Client: The target is the PA14 domain-containing protein from Aphanomyces astaci, possibly just one domain: MKFLAALVHAAAAASSQAGAGPLALVFDSLAPQDPLATDPLDTGEIISKYELAGVQFRSPPAAEGCETASGSGDIDCTLGLKLEFVNFTIRTIHIPTNASMWLEADLCPSAEGLPKCENSSTSARIPIQEFAEEVTFQWTPASPIELRPYTRYWFTVFTNSETINEAPIWLNGAKEFTTTNDPNTDVRLGYTFFPGKEWSMRHLRDGRKVPSLQVYTS
The starting minibinder is: MRRFSKYVIEAAERLLETHDLFSDEELKEMAEELFDQAERTKDPDEKLGLVFVGRAVVRILQRREDQNGEDDPEVDDLEDRAWMLARAI

Modelled complex:
Amino acid sequence: MKFLAALVHAAAAASSQAGAGPLALVFDSLAPQDPLATDPLDTGEIISKYELAGVQFRSPPAAEGCETASGSGDIDCTLGLKLEFVNFTIRTIHIPTNASMWLEADLCPSAEGLPKCENSSTSARIPIQEFAEEVTFQWTPASPIELRPYTRYWFTVFTNSETINEAPIWLNGAKEFTTTNDPNTDVRLGYTFFPGKEWSMRHLRDGRKVPSLQVYTS
Amino acid sequence: MRRFSKYVIEAAERLLETHDLFSDEELKEMAEELFDQAERTKDPDEKLGLVFVGRAVVRILQRREDQNGEDDPEVDDLEDRAWMLARAI
């Protein structure tokens, strides 16, 4: 009964939603697959009130052949996608259960290779209520975001943790990225030390993993 | 909830403002000294503050590395050490 109703509902929703296309995964670095991995450089990024992190990715082109320009011939290369949600994984086991801790995330345009999170009407907080080695969070923007095609965006994570030893860890995904042989050469890891200071970009060297995320659109 | 003293925060901010006065080698020595002291310190609040200031030094070195397009394994080792010390507190 419950499974049959869910399948029928999903099929009907796919056919009748107001203008949304099919749900699509447009960027994926999500992992780890092994929660017992102990390599500190492969584990992730400690997130605190003082240290923020972000991952840059590039949205897909509107159509094949649109990677270099908008409006190529008869193809509308400007058609964007609705951001539906972002999944990402956090280690929360170190957080005291009574700490009232939250994650604040946003998806911001990239400008000059750095996050441009002006007018953050889209940012939204998620309370941390599950405490485990790996917890999957689903972030939905506070107001609608349309991803322009073939455009760089940052997913950023902030928290109210006041320490680094009882802080959430934004776990790395399993996918390795390189600057020379990876078609996703626009994947970057960014950080800032103290809120309101300038963002810095970590140069992504060969074989480096980035914090986990899955970006879904319709 | 544990938090850093204002003196620890002020030290990290001062390092971020004045780091141009130090060479890469002086910064590496500073980070090593902070982490060595953190390993010997028994007070968890004091240990945590030393690790935090040391992480600020590592971030300065990483910024220089990124600006120069370099991959310095000593900076990676320092980052790893900071992470392991933070987990041990």

Consultant: All structures and effects here are computed predictions, and real binding may differ.

Client: The first candidate gives the binder tyrosine in place of Phe4 and arginine in place of Glu13. What happens?

Consultant: Phe4 lies in the opening loop against target Tyr50 and Glu162 through Ile164, while Glu13 meets target Phe194. Predicted binding is stronger, and both changes are kept. Tyr4 hydrogen-bonds to the target's Ile164 backbone, whereas Arg13 finds no stable partner, so the added hydroxyl is the likelier cause.

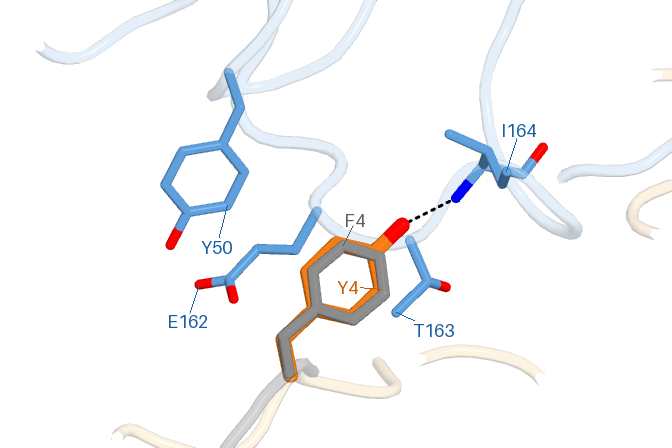
Tyrosine in place of Phe4 near target Tyr50 and Ile164, with the old side chain gray, the new orange and target residues blue. Dashes in these pictures mark polar contacts in a single prediction; some don't hold up in repeat predictions, and the text doesn't count them.

Client: What about tryptophan in place of Ile9, isoleucine in place of Arg59, leucine in place of Glu70 and threonine in place of Arg87?

Consultant: Arg59, in helix 3, forms salt bridges with target Glu45 and Glu51. Ile9 touches target Tyr50, and the others hardly engage. Predicted affinity falls sharply, leaving no reliable complex. Losing a positive charge beside two glutamates is one plausible cause.

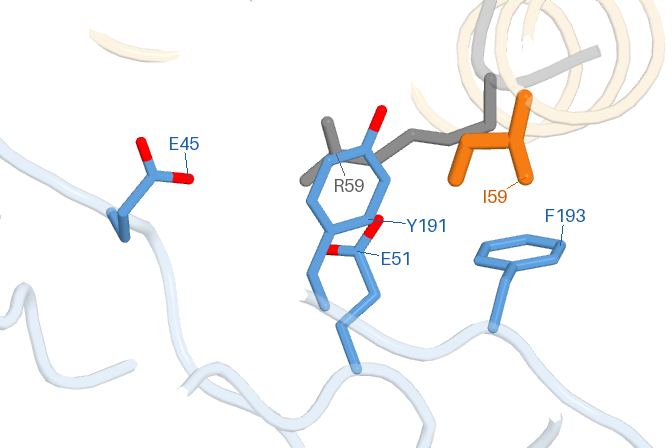
Isoleucine in place of Arg59, near target Glu45 and Glu51.

Client: And proline in place of Phe52, alanine in place of Gly69, aspartate in place of Glu79 and threonine in place of Ile89?

Consultant: Phe52 rests against target Tyr50 and Phe193, Gly69 grazes His203, Glu79 meets Leu41, and Ile89 meets Asn165. The prediction is essentially unchanged. Pro52 touches target Phe194 instead. Proline usually strains a helix, and the contacts don't explain this tolerance.

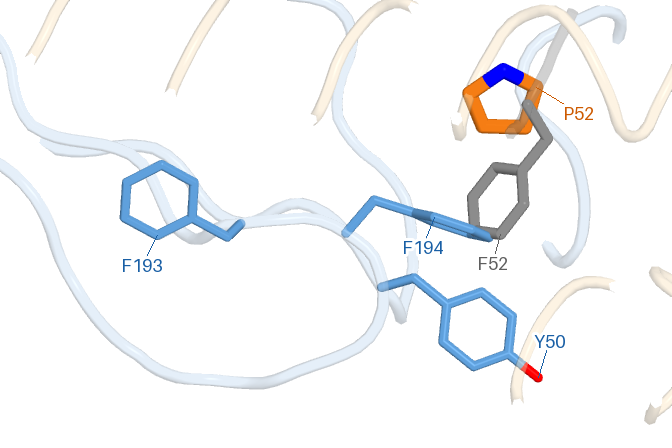
Proline in place of Phe52, near target Tyr50, Phe193 and Phe194.

Client: How about lysine in place of Arg3 and alanine in place of Asp66?

Consultant: Arg3 pairs with target Glu162. Asp66 pairs with target Arg202 and hydrogen-bonds to Tyr191 and the His203 backbone. Predicted binding holds steady. Those bonds disappear, but binder Glu79 picks up Arg202, perhaps compensating.

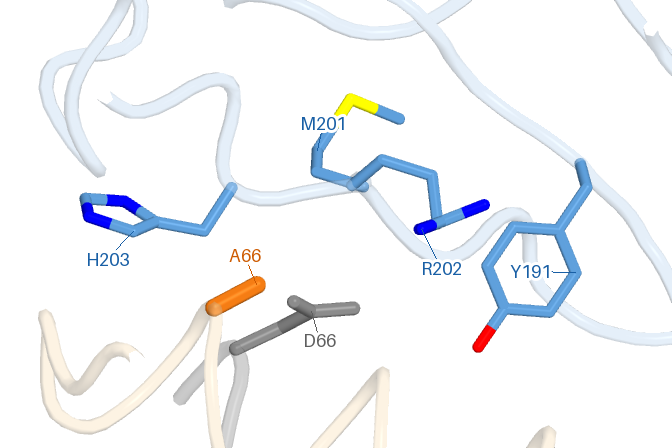
Alanine in place of Asp66, near target Tyr191, Arg202 and His203.

Client: Suppose we use leucine in place of Phe52 and arginine in place of Ala56?

Consultant: Both helix 3 residues touch target Phe193, and Phe52 also reaches Tyr50. This candidate comes out far behind in the prediction, without a credible binding arrangement. Since the proline candidate managed without a ring at 52, I suspect bulky, charged Arg56 crowds the aromatic patch.

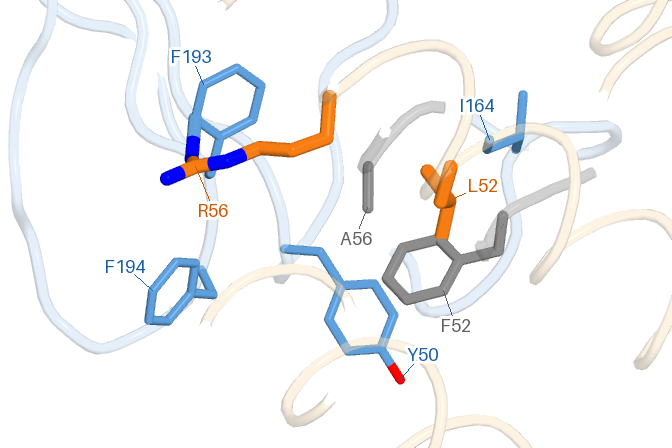
Leucine in place of Phe52 and arginine in place of Ala56, near target Tyr50 and Phe193.

Client: What of tyrosine in place of Glu65 and glycine in place of Asp66?

Consultant: Both acids pair with target Arg202. The candidate is level by the score. Tyr65 lies against target His203, and Gly66 makes a backbone hydrogen bond with Asn181. Neither salt bridge looks essential.

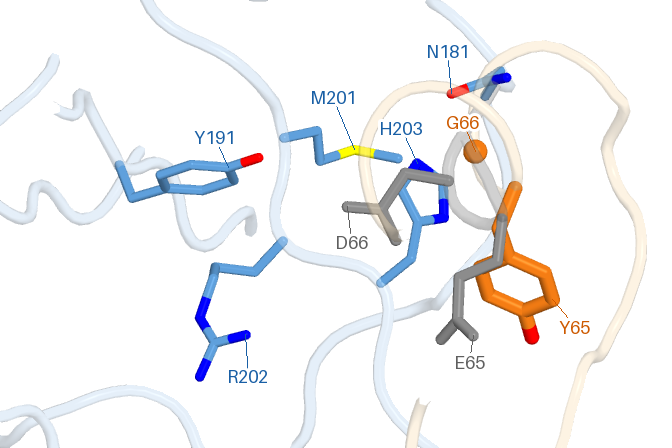
Glycine in place of Asp66 and tyrosine in place of Glu65, near target Asn181, Arg202 and His203.

Client: Next is lysine in place of Arg3, proline in place of Asp71, asparagine in place of Asp80 and valine in place of Ala86.

Consultant: Arg3 pairs with target Glu162, and Asp71 with Arg205. In helix 4, Asp80 sits near the like charge of target Asp39, and Ala86 touches Ile164. Predicted affinity hardly moves. Two salt bridges go, the repulsion eases, and Val86 also reaches target Asn165, so small effects may cancel.

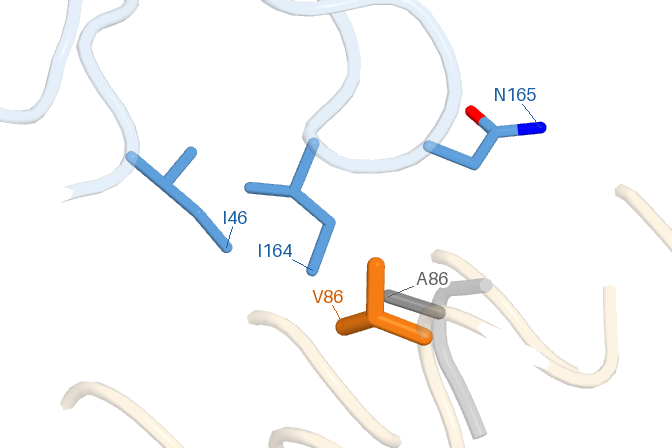
Valine in place of Ala86, near target Ile164 and Asn165.

Client: And valine in place of Leu16, tryptophan in place of Phe52, glycine in place of Arg63 and valine in place of Ala86?

Consultant: Leu16 and Phe52 share target Phe193, Arg63 contacts Tyr191 and Ser200, and Ala86 meets Ile164. Together the changes are predicted to improve binding, and all four join the best design so far. Trp52 spans target Tyr50, Ile164, Phe193 and Phe194 and hydrogen-bonds to Glu51. Val16 adds Phe194, Val86 adds Asn165, and Gly63 retains a backbone bond to Tyr191. Tryptophan's broad ring and NH group suit an aromatic patch edged by an acid, though its contribution isn't isolated.

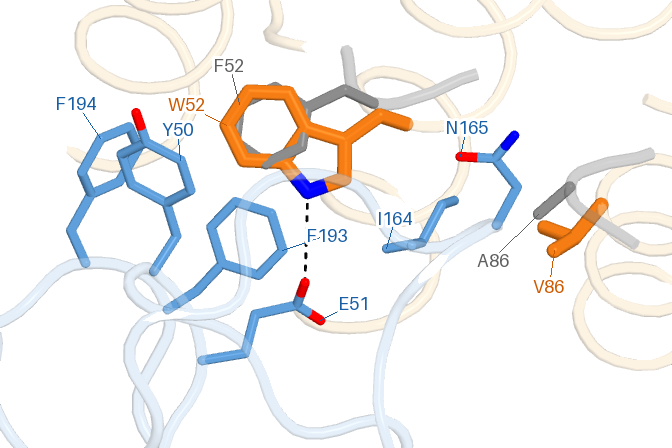
Tryptophan in place of Phe52 and valine in place of Ala86, near target Tyr50, Glu51, Ile164 and Phe193.

Client: What about leucine in place of Arg2, arginine in place of Glu70, aspartate in place of Glu79 and phenylalanine in place of Ile89?

Consultant: Arg2 skims the target loop around Thr163, Glu70 makes a backbone bond with His203, Glu79 pairs with Arg202, and Ile89 meets Asn165. Predicted binding stays about the same. Phe89 keeps its contact and the others touch only lightly, suggesting these positions are peripheral.

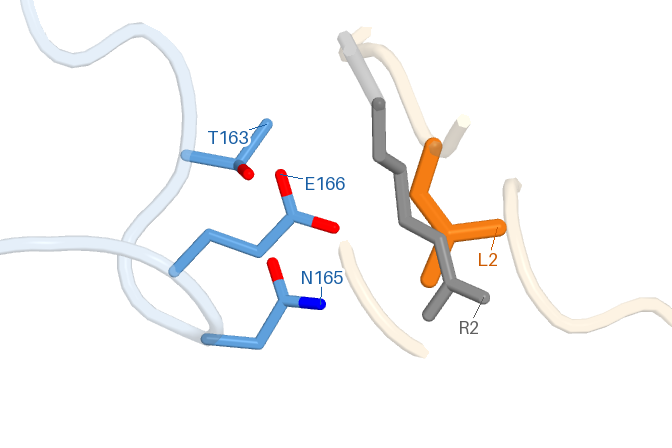
Leucine in place of Arg2, near target Thr163 and Asn165.

Client: Now phenylalanine in place of Tyr4, asparagine in place of Asp76, valine in place of Glu79 and isoleucine in place of Trp83?

Consultant: Tyr4 bonds to target Ile164. In helix 4, Asp76 pairs with target Arg205 and Arg208, Glu79 pairs with Arg202, and Trp83 covers Thr43, Ile46 and Ile169. Predicted binding is much weaker. The hydrogen bond and those salt bridges vanish, and Ile83 reaches only target Leu41. Helix 4 probably loses both electrostatic and hydrophobic grip.

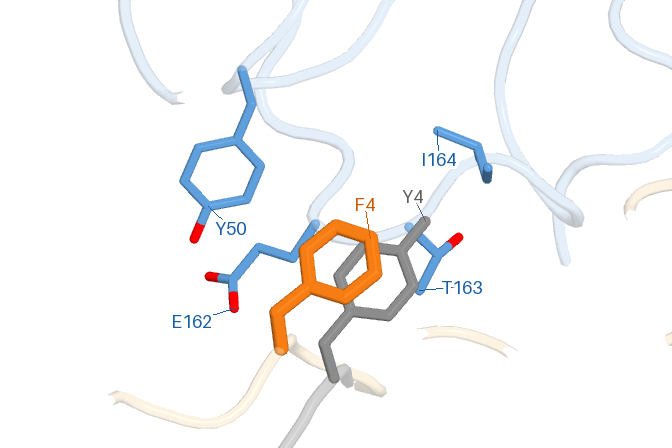
Phenylalanine in place of Tyr4, near target Tyr50 and Ile164.

Client: How does the binder fare with asparagine in place of Arg2, alanine in place of Arg55, histidine in place of Arg59 and valine in place of Asp71?

Consultant: Arg55 pairs with target Glu51, Arg59 with Glu45, and Asp71 with Arg205, while Arg2 is marginal. The candidate is greatly inferior by the score, with no dependable placement. Short, largely uncharged replacements at 55 and 59 probably leave the target's glutamates unpartnered.

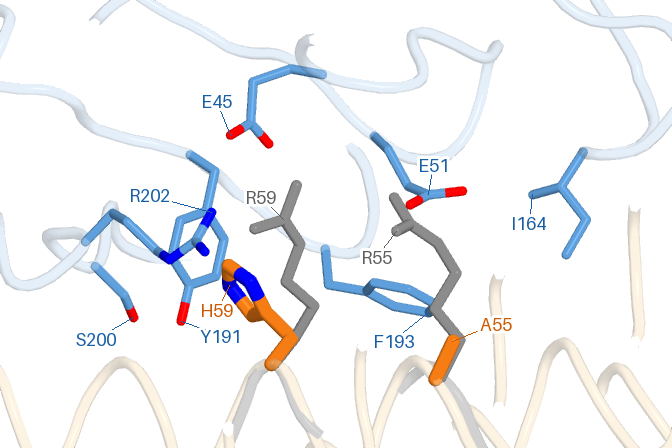
Histidine in place of Arg59 and alanine in place of Arg55, overlaid on the earlier pose near target Glu45 and Glu51.

Client: Consider isoleucine in place of Tyr4, glutamate in place of Asp66, methionine in place of Glu70 and proline in place of Asp71.

Consultant: Tyr4 lies against target Tyr50 and Thr163. Asp66 now pairs with target Arg188, Glu70 bonds to His203, and Asp71 pairs with Arg205. Predicted affinity falls. Glu66 preserves its contacts, Met70 and Pro71 lose theirs, and Ile4 makes only a backbone bond with target Glu162. Earlier candidates tolerated changes at 70 and 71, which points toward the missing tyrosine.

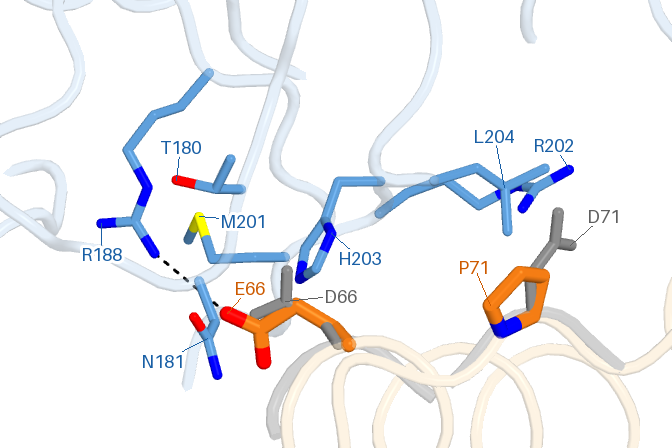
Glutamate in place of Asp66 and proline in place of Asp71, near target Arg188, Met201 and His203.

Client: And methionine in place of Arg2, arginine in place of Tyr4, leucine in place of Asp80 and tyrosine in place of Trp83?

Consultant: Tyr4 contacts target Tyr50 and Ile164, Trp83 covers Ile46 and Ile169, and the other two make glancing contact. These changes are predicted to impair binding severely. Leu80 meets target Pro40, but neither Arg4 nor Tyr83 holds a contact, so two anchors seem lost together.

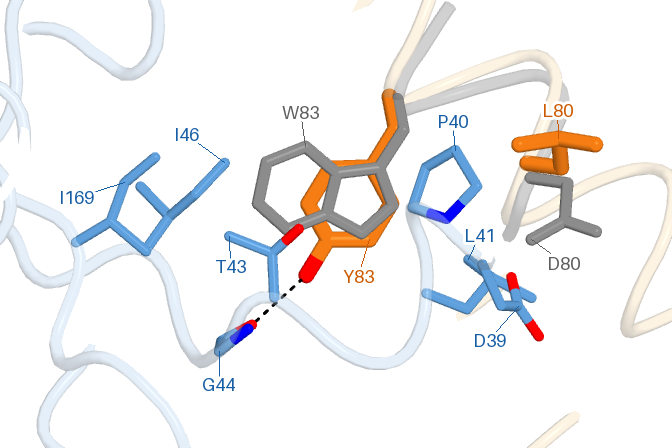
Tyrosine in place of Trp83 and leucine in place of Asp80, near target Pro40, Ile46 and Ile169.

Client: What about histidine in place of Tyr4, glutamate in place of Arg59, asparagine in place of Gly69 and isoleucine in place of Asp71?

Consultant: Tyr4 bonds to target Ile164, Arg59 pairs with Glu45, Gly69 brushes His203, and Asp71 pairs with Arg205. Predicted binding is far weaker, and no trustworthy complex emerges. Glu59 would face a like charge at target Glu45, possibly compounding the loss of Tyr4.

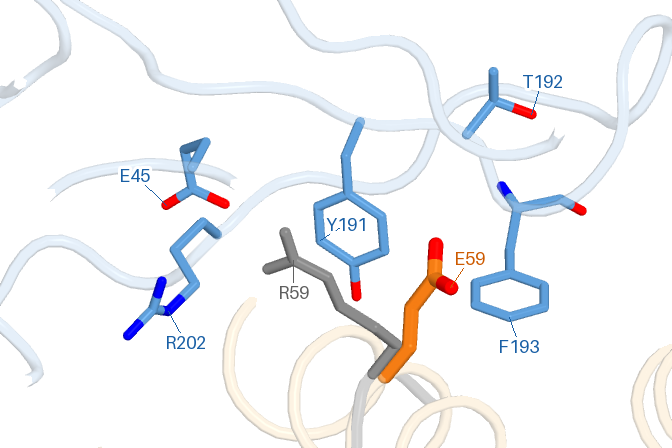
Glutamate in place of Arg59, overlaid on the earlier pose near target Glu45 and Tyr191.

Client: And serine in place of Met1 with tyrosine in place of Arg55?

Consultant: Met1 rests on target Ala99, Met101 and Glu162. Arg55 pairs with target Glu51 and lies along Ile46 and Ile164. The pair comes out well behind in the prediction. Both replacements merely graze the target. Serine lacks methionine's hydrophobic reach and tyrosine lacks arginine's charge, so either could be responsible.

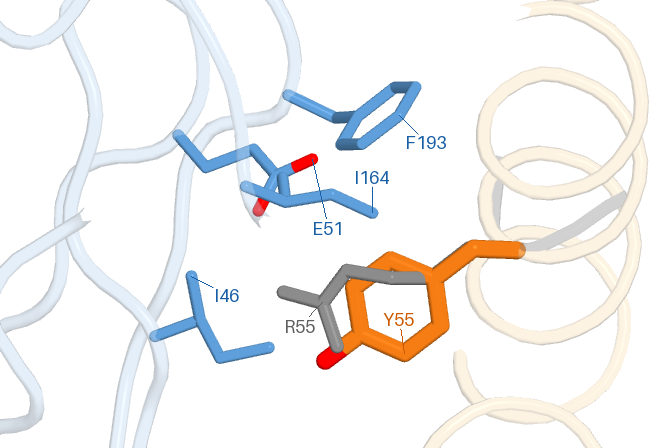
Tyrosine in place of Arg55, near target Ile46, Glu51 and Ile164.

Client: Which design is best overall?

Consultant: The one carrying Tyr4, Arg13, Val16, Trp52, Gly63 and Val86, with predicted binding far stronger than at the start: MRRYSKYVIEAARRLVETHDLFSDEELKEMAEELFDQAERTKDPDEKLGLVWVGRAVVRILQGREDQNGEDDPEVDDLEDRAWMLVRAI

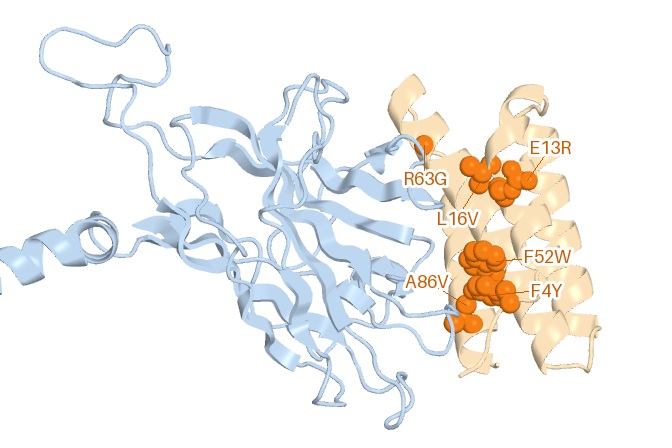
The final complex, with the target pale blue, the binder pale orange and changed side chains as orange spheres.

Client: What does this target want from a binder?

Consultant: The predictions favor covering the target's Tyr50, Phe193 and Phe194 patch with binder Trp52, flanked by nonpolar Ile9, Val16 and a small Ala56. They favor tyrosine at 4 for its bond to the target's Ile164 backbone, tryptophan at 83 over target Ile46 and Ile169, and arginines at 55 and 59 facing target Glu51 and Glu45. Binder Met1 and an acid at 76 may also help, while 2, 3, 65, 66, 69 to 71, 79 and 89 look forgiving.

They argue against removing the positive charges at 55 and 59, shrinking Trp83, replacing Tyr4 or putting a large charged residue at 56. Each of those came with other changes, so the individual assignments remain inferences.